Side chains at the interface of a minibinder and an archaeal exosome protein

The target is an exosome protein from the archaeal group Candidatus Woesearchaeota. Its site spans a set of strands, the neighboring loops and a few helical residues, mixing hydrophobic patches with charged side chains.

Target sequence: MKLFANNVSLRVFVKEGEDKAKIIETLKSLVSLDLTREKLKIKQDTSGCLKLSPITICTIELIKRRHVHMFLESLFSKFTSEQIQKLFDQAESRLDDQCFFFIRLDKERLMGDEYWITDGGDCFHIRISIAAFPAHKERAISVVREMLEFYNTR

The starting binder is a helical protein of 90 residues: NEEEKEEKLVKLIKEFAKEVEKVFKKNKDAEDEVFEIIKKYFKKLKEEVGVSPEKAKKELVLQLAVVAEKYDGWSTVDQAKERLDKLLKQ

The predicted pose of the binder on its target:
Amino acid sequence: MKLFANNVSLRVFVKEGEDKAKIIETLKSLVSLDLTREKLKIKQDTSGCLKLSPITICTIELIKRRHVHMFLESLFSKFTSEQIQKLFDQAESRLDDQCFFFIRLDKERLMGDEYWITDGGDCFHIRISIAAFPAHKERAISVVREMLEFYNTR
Amino acid sequence: NEEEKEEKLVKLIKEFAKEVEKVFKKNKDAEDEVFEIIKKYFKKLKEEVGVSPEKAKKELVLQLAVVAEKYDGWSTVDQAKERLDKLLKQ
């Protein structure tokens, strides 16, 4: 089986006054894996400075090949053909110099079970480490497009 | 006193956030510039506020992640954190 991604990182910010339990529930649903069975944990990092608005960053890392595959299969199955085409067309602009590919899902909409790709900051962040060998951006663009075609076949 | 230390901490963290945001506006992959700013404020937090190296690292890395979120700067944050970790090991 061809490897498209080395790992996936998911991240969401919980601002003061937001429903943390609901946001964490939504993050678990996005991952689409039984976290307990798979021995995965959501890491929570909260600011220690009391006078700044408290922000908690919830992060989960998927590093096993099976976890990455299951997540990507689930994720891309939720997108419309138009959304997949958008990611395909924007492959270069969504890649950084370290071959990470970024997708942002609108936070409020995802909490309501709607997968909406956004460029806004109030979102669930998905960072996909693209398995480009060699690790050049041009190769990573090609791998991203192959990945999108692979998971879009159904 | 403790209140004065927290006020100094907040002030420095806000200044740090402003400096790194200026860098991210120009280039989200400007790891070297971001790291130089981290080193600057790591030293300021230790010397001017008196926080431990671990607390200084935690506050700076967390705030860096907050700023970077707006600019897709995740990889720059990870690289800067790794370089800071290496400095702490010496």

The binder's first helix lies along the target loop from Cys49 to Leu52, while its third and fourth helices cover strands carrying Phe13, Phe102, Arg104 and Arg127. All structures here are computed, and the effect of each substitution is inferred from a prediction, not measured. Each mutant is made from and compared with the template, the best design up to that point.

Changing Trp74 to Glu, in the binder's fourth helix, lowers predicted affinity. The tryptophan lies against target Ser9, Leu10, Arg11, Phe102, His125 and Arg127, whereas the mutant cannot be placed with confidence. Glutamate might seem a good partner for the arginines, but this patch probably needs the broad surface of a ring.

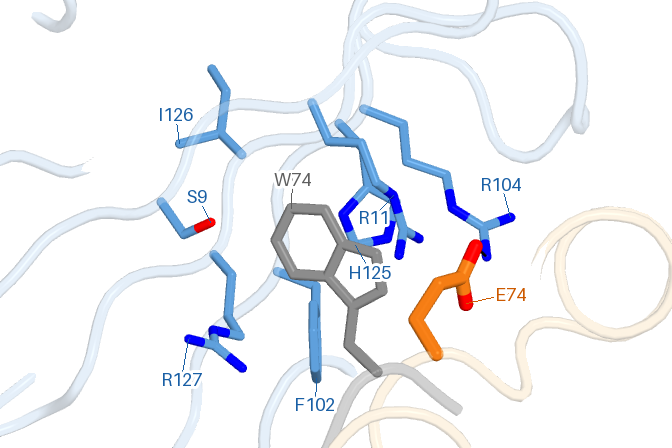
Trp74 to Glu near target Arg11, Phe102, His125 and Arg127, with the old side chain gray, the new one orange and target residues blue. These views use one predicted model apiece and draw its polar contacts as dashes; the text counts only contacts that most of the models share.

With Ile13 to Phe, in the first helix, the modelled interaction is essentially unchanged. Either side chain rests against target Leu52, although binder Leu9 loses touch with Cys49 and binder Glu6 loses its hydrogen bond to the Lys51 backbone. Extra hydrophobic bulk appears to add little, and isoleucine stays.

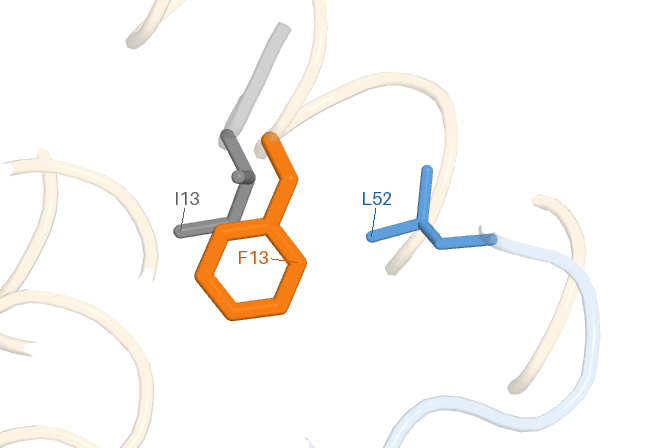
Ile13 to Phe beside target Leu52.

Glu69 to Ala, in the third helix, comes out ahead in the prediction. Alanine gives up a salt bridge with target Arg104, a hydrogen bond to His125 and contact with Gly121, but still touches Phe13 and His125 and keeps the backbone hydrogen bond to Arg104. Fitting a charged group beside Phe13 may cost more than its polar contacts repay. This mutant becomes the template.

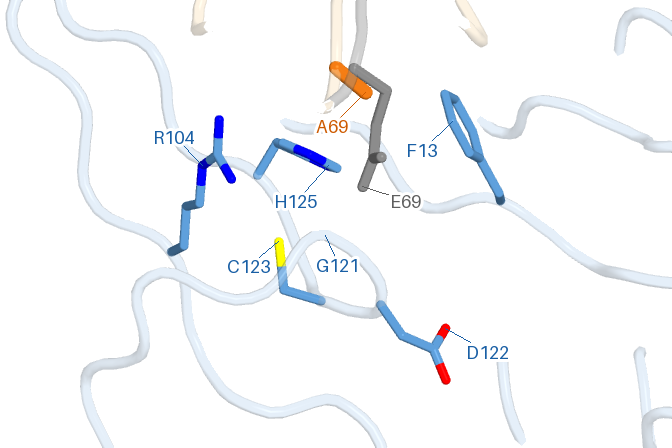
Glu69 to Ala among target Phe13, Arg104, Gly121 and His125.

The Glu6 to Gln mutant is expected to be a weaker binder. In the first helix, the glutamate lies along target Cys49, Leu50 and Lys51 and hydrogen bonds to the backbone of the latter two. Glutamine yields no reliable pose. Since the two are nearly the same shape, the loop's backbone NH groups probably favor a charged acceptor.

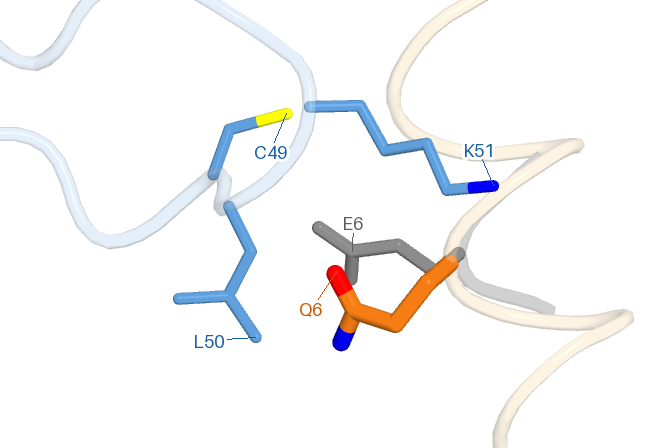
Glu6 to Gln at target Cys49, Leu50 and Lys51.

Together, Lys58 to Leu and Asp78 to His make the modelled interaction much weaker. In the template, Lys58 of the third helix hydrogen bonds to the backbone of target Thr46, and Asp78 of the fourth forms a salt bridge with Arg127. The replacements are poorly suited to those roles, but the mutant's placement is uncertain and their effects cannot be separated.

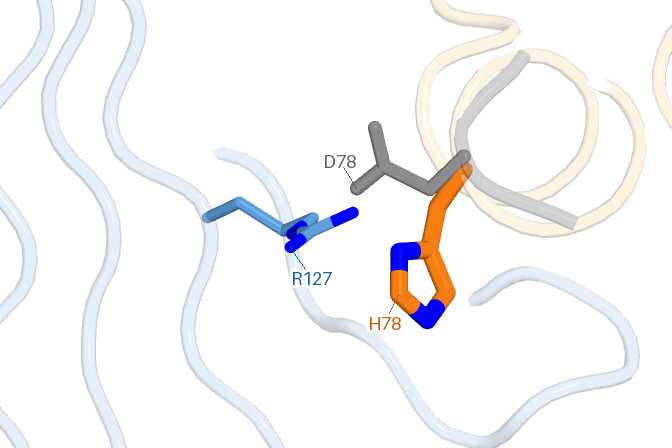
Asp78 to His near target Arg127, with the mutant laid onto the template's pose.

The pairing of Lys70 to Trp with Asp72 to Leu underperforms badly in silico. Lys70, in the third helix, only grazes target Arg104, while Asp72 in the following loop forms a salt bridge with it and touches Phe102. No dependable pose emerges. Losing that charge pair is a plausible cause, though this mutant alone cannot establish it.

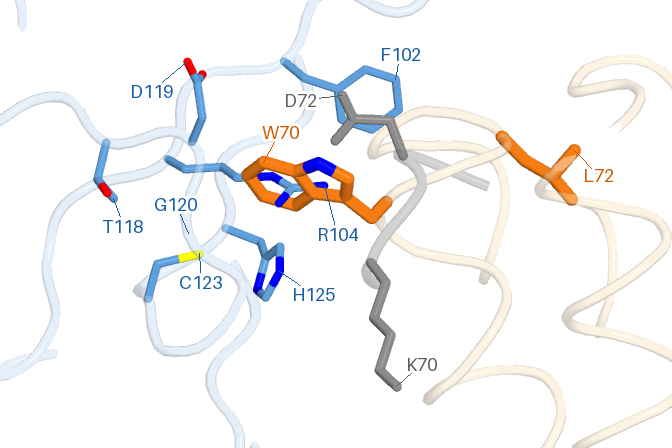
Lys70 to Trp and Asp72 to Leu around target Phe102, Arg104 and His125, with the mutant laid onto the template's pose.

Predicted affinity is far lower with Glu59 to Trp plus Tyr71 to Gln, both in the third helix. Glu59 hydrogen bonds to target Ser47 and the backbone of Gly48 and Cys49, whereas Tyr71 scarcely reaches Arg104. The mutant's position is unresolved. A bulky ring may not fit the polar turn, but the tyrosine could also matter to the binder's own fold.

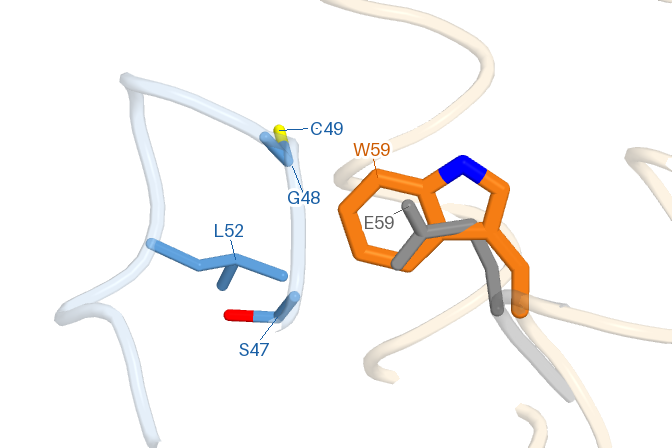
Glu59 to Trp near target Ser47, Gly48 and Cys49.

Lys70 to Glu falls far behind in the prediction. The lysine's faint contact with target Arg104 gives way to a complex that cannot be modelled confidently. An acid near an arginine sounds attractive, and the template's contacts do not explain so large a loss.

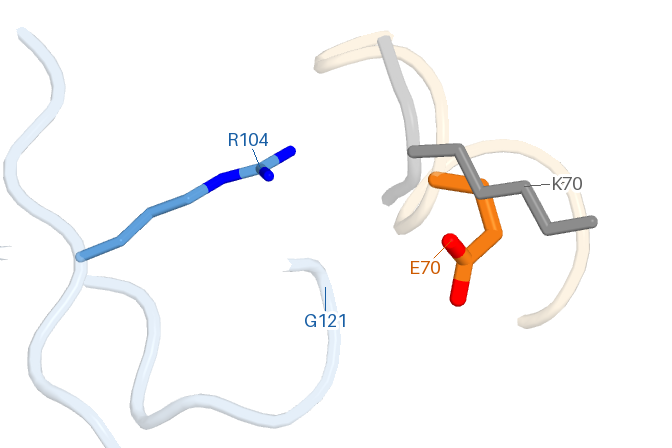
Lys70 to Glu near target Arg104 and Gly121.

When Lys14 changes to Glu, in the first helix, the modelled interaction gets weaker. The lysine just brushes target Leu52, and the glutamate makes no consistent contact. So small a difference explains little, though the charge reversal may affect the helix itself.

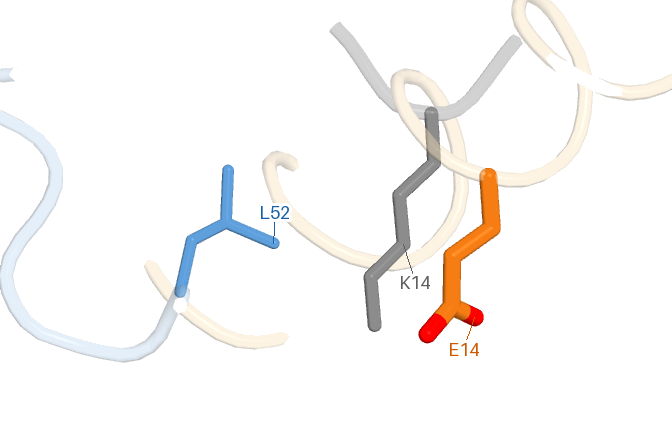
Lys14 to Glu beside target Leu52.

On its own, Lys70 to Trp is expected to give a much weaker binder. Again the marginal contact with target Arg104 is replaced by an uncertain pose. This substitution is therefore enough to cause a loss like that of the earlier double mutant, leaving the effect of Asp72 to Leu unknown.

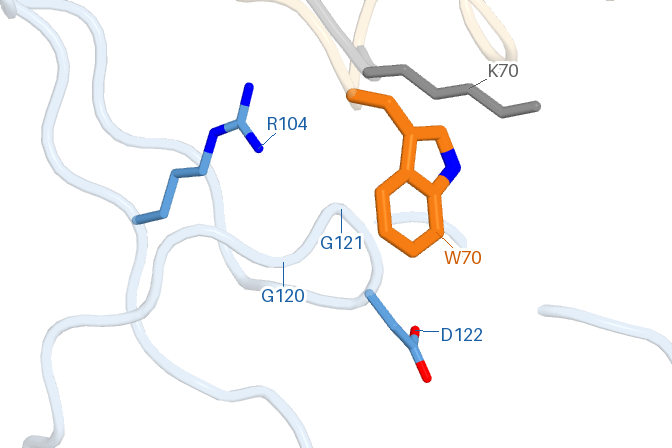
Lys70 to Trp near target Arg104 and Gly120 to Asp122.

Lys28 to Arg, in a binder loop, outperforms the template by a wide margin in silico. Where lysine rests against target Asp96, arginine hydrogen bonds to the backbone of Ser93 and Leu95, despite approaching the like charge of Lys137. Its guanidinium group can serve several carbonyl oxygens at once, which probably anchors this edge. Elsewhere, binder Asp72 gains a hydrogen bond to His125, and binder Ala69 loses its backbone bond to Arg104. Arg28 joins Ala69 in the template.

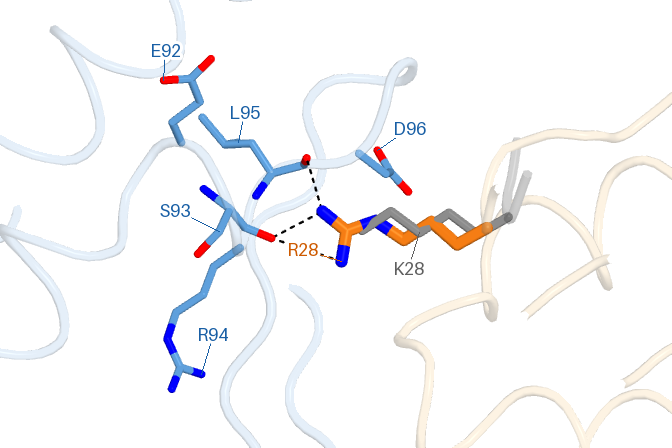
Lys28 to Arg beside target Glu92 to Asp96.

Making the same exchange at another position, Lys70 to Arg, lowers predicted affinity. Both residues hydrogen bond through their backbone to target Arg104, and arginine also touches Gly121. Binder Ala69 regains its bond to Arg104, but Asp72 loses its bond to His125. Positive charge alone seems insufficient here, and the position may need lysine's slender shape as well.

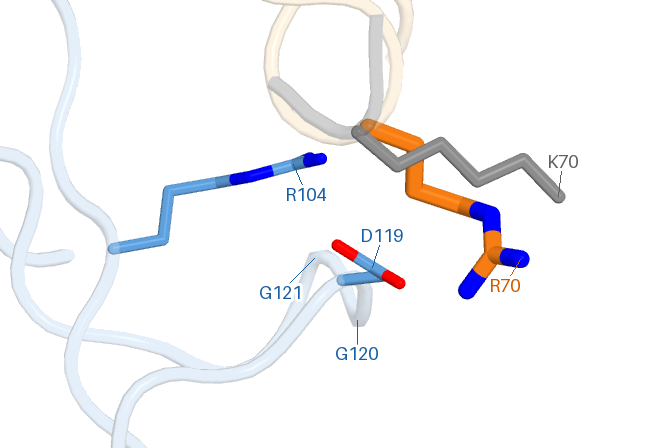
Lys70 to Arg near target Arg104 and Asp119 to Gly121.

Glu7 to Asp combined with Lys58 to Met comes out behind in the prediction. In the first helix, Asp7 forms a salt bridge with target Lys51, where the glutamate has no lasting contact in this template. Met58 loses the hydrogen bond to the Thr46 backbone and merely skims Gly48. That loss may outweigh the new bridge, although neither substitution is tested alone.

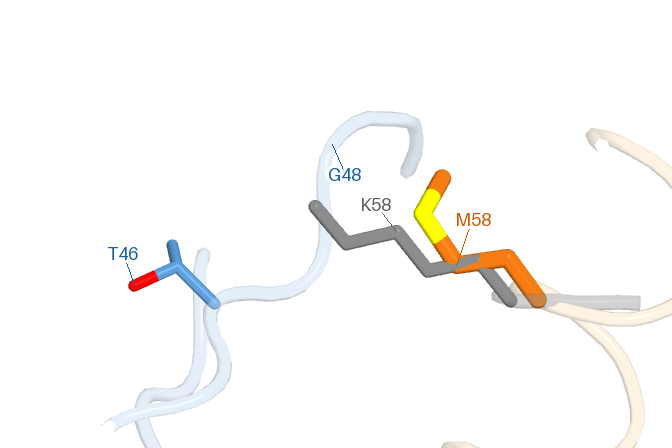
Lys58 to Met near target Thr46 and Gly48.

With Glu59 to Asp and Ser75 to Thr, the modelled interaction gets stronger. The shorter acid trades its packing and backbone hydrogen bond at target Gly48 for a hydrogen bond to Ser47. Thr75, in the fourth helix, keeps serine's hydrogen bonds to Asp96 and Arg127 and its contact with Phe100, and now touches Gln98, which binder Gln79 leaves. Binder Val66 and Ala69 also settle against Phe13 and Gly121, respectively. Either substitution could account for the gain, and both enter the template.

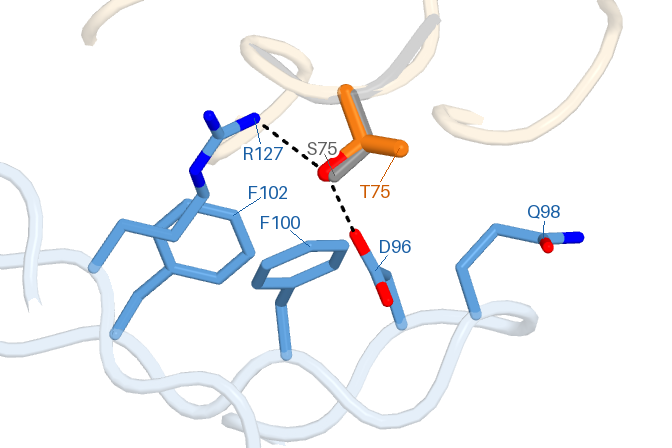
Ser75 to Thr among target Asp96, Gln98, Phe100 and Arg127.

Thr75 to Asn underperforms heavily in silico. Asparagine still touches target Phe100 but loses Gln98 and the hydrogen bonds to Asp96 and Arg127. Binder Asp29 also loses its bond to the Asp97 backbone, and new bonds from Asp78 to target Arg11 and from Ala69 to Arg104 do not compensate. A short side chain with a hydroxyl, which both donates and accepts hydrogen bonds, seems to fit this spot better than a longer amide.

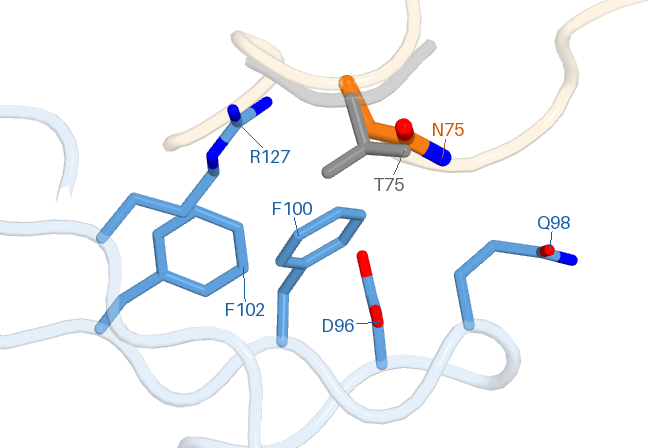
Thr75 to Asn among target Asp96, Gln98, Phe100 and Arg127.

Predicted affinity drops sharply with Leu62 to Ile and Lys70 to Gly. In the third helix, Ile62 keeps leucine's contacts with target Thr46, Ser47 and Ile57 and adds Asp45. Gly70 loses the backbone hydrogen bond to Arg104, while binder Ala69 leaves Gly121 and Asp29 loses its bond to Asp97. The earlier results at position 70 make glycine the likelier cause, but isoleucine cannot be excluded.

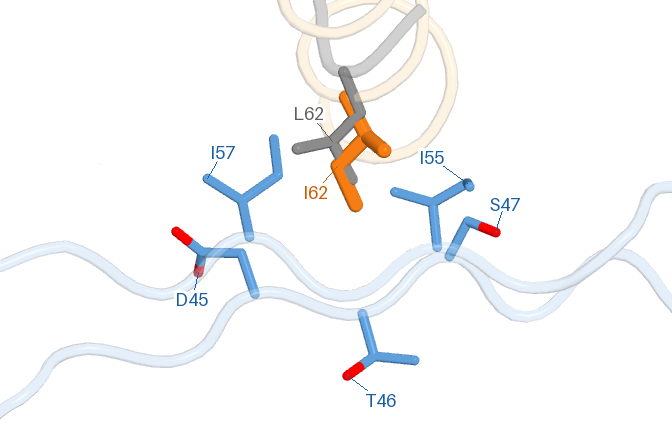
Leu62 to Ile against target Asp45, Thr46, Ser47 and Ile57.

The best design overall carries Lys28 to Arg, Glu59 to Asp, Glu69 to Ala and Ser75 to Thr. It has a confidently modelled interface and is expected to be a much stronger binder than the starting protein.

Final sequence: NEEEKEEKLVKLIKEFAKEVEKVFKKNRDAEDEVFEIIKKYFKKLKEEVGVSPEKAKKDLVLQLAVVAAKYDGWTTVDQAKERLDKLLKQ

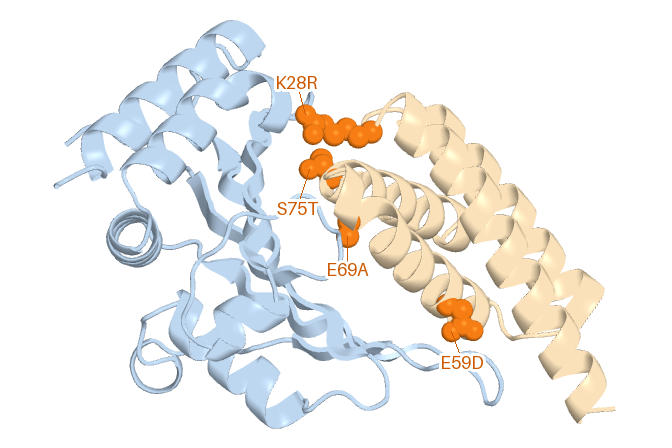
The final complex, with the target pale blue, the binder pale orange and the side chains that differ from the start as orange spheres.

Against this target, the predictions favor a large aromatic at binder position 74 on the strands, a small residue at 69 beside target Phe13, and a short hydroxyl side chain at 75 between Asp96 and Arg127. At the edges they favor Glu6 and Arg28, both bonding to target backbone, and Lys14 and Lys70 are worth keeping even though their contacts say little about why. Binder Lys58, Asp59, Asp72 and Asp78 supply polar contacts with target Thr46, Ser47, Arg104 and Arg127, respectively, and Leu62 and Val66 supply hydrophobic packing, though none of these is tested alone. The predictions argue against removing the charge at position 6, putting glutamate at 14, 69 or 74, placing asparagine at 75, or trading Lys70 for any of the residues tried, even arginine.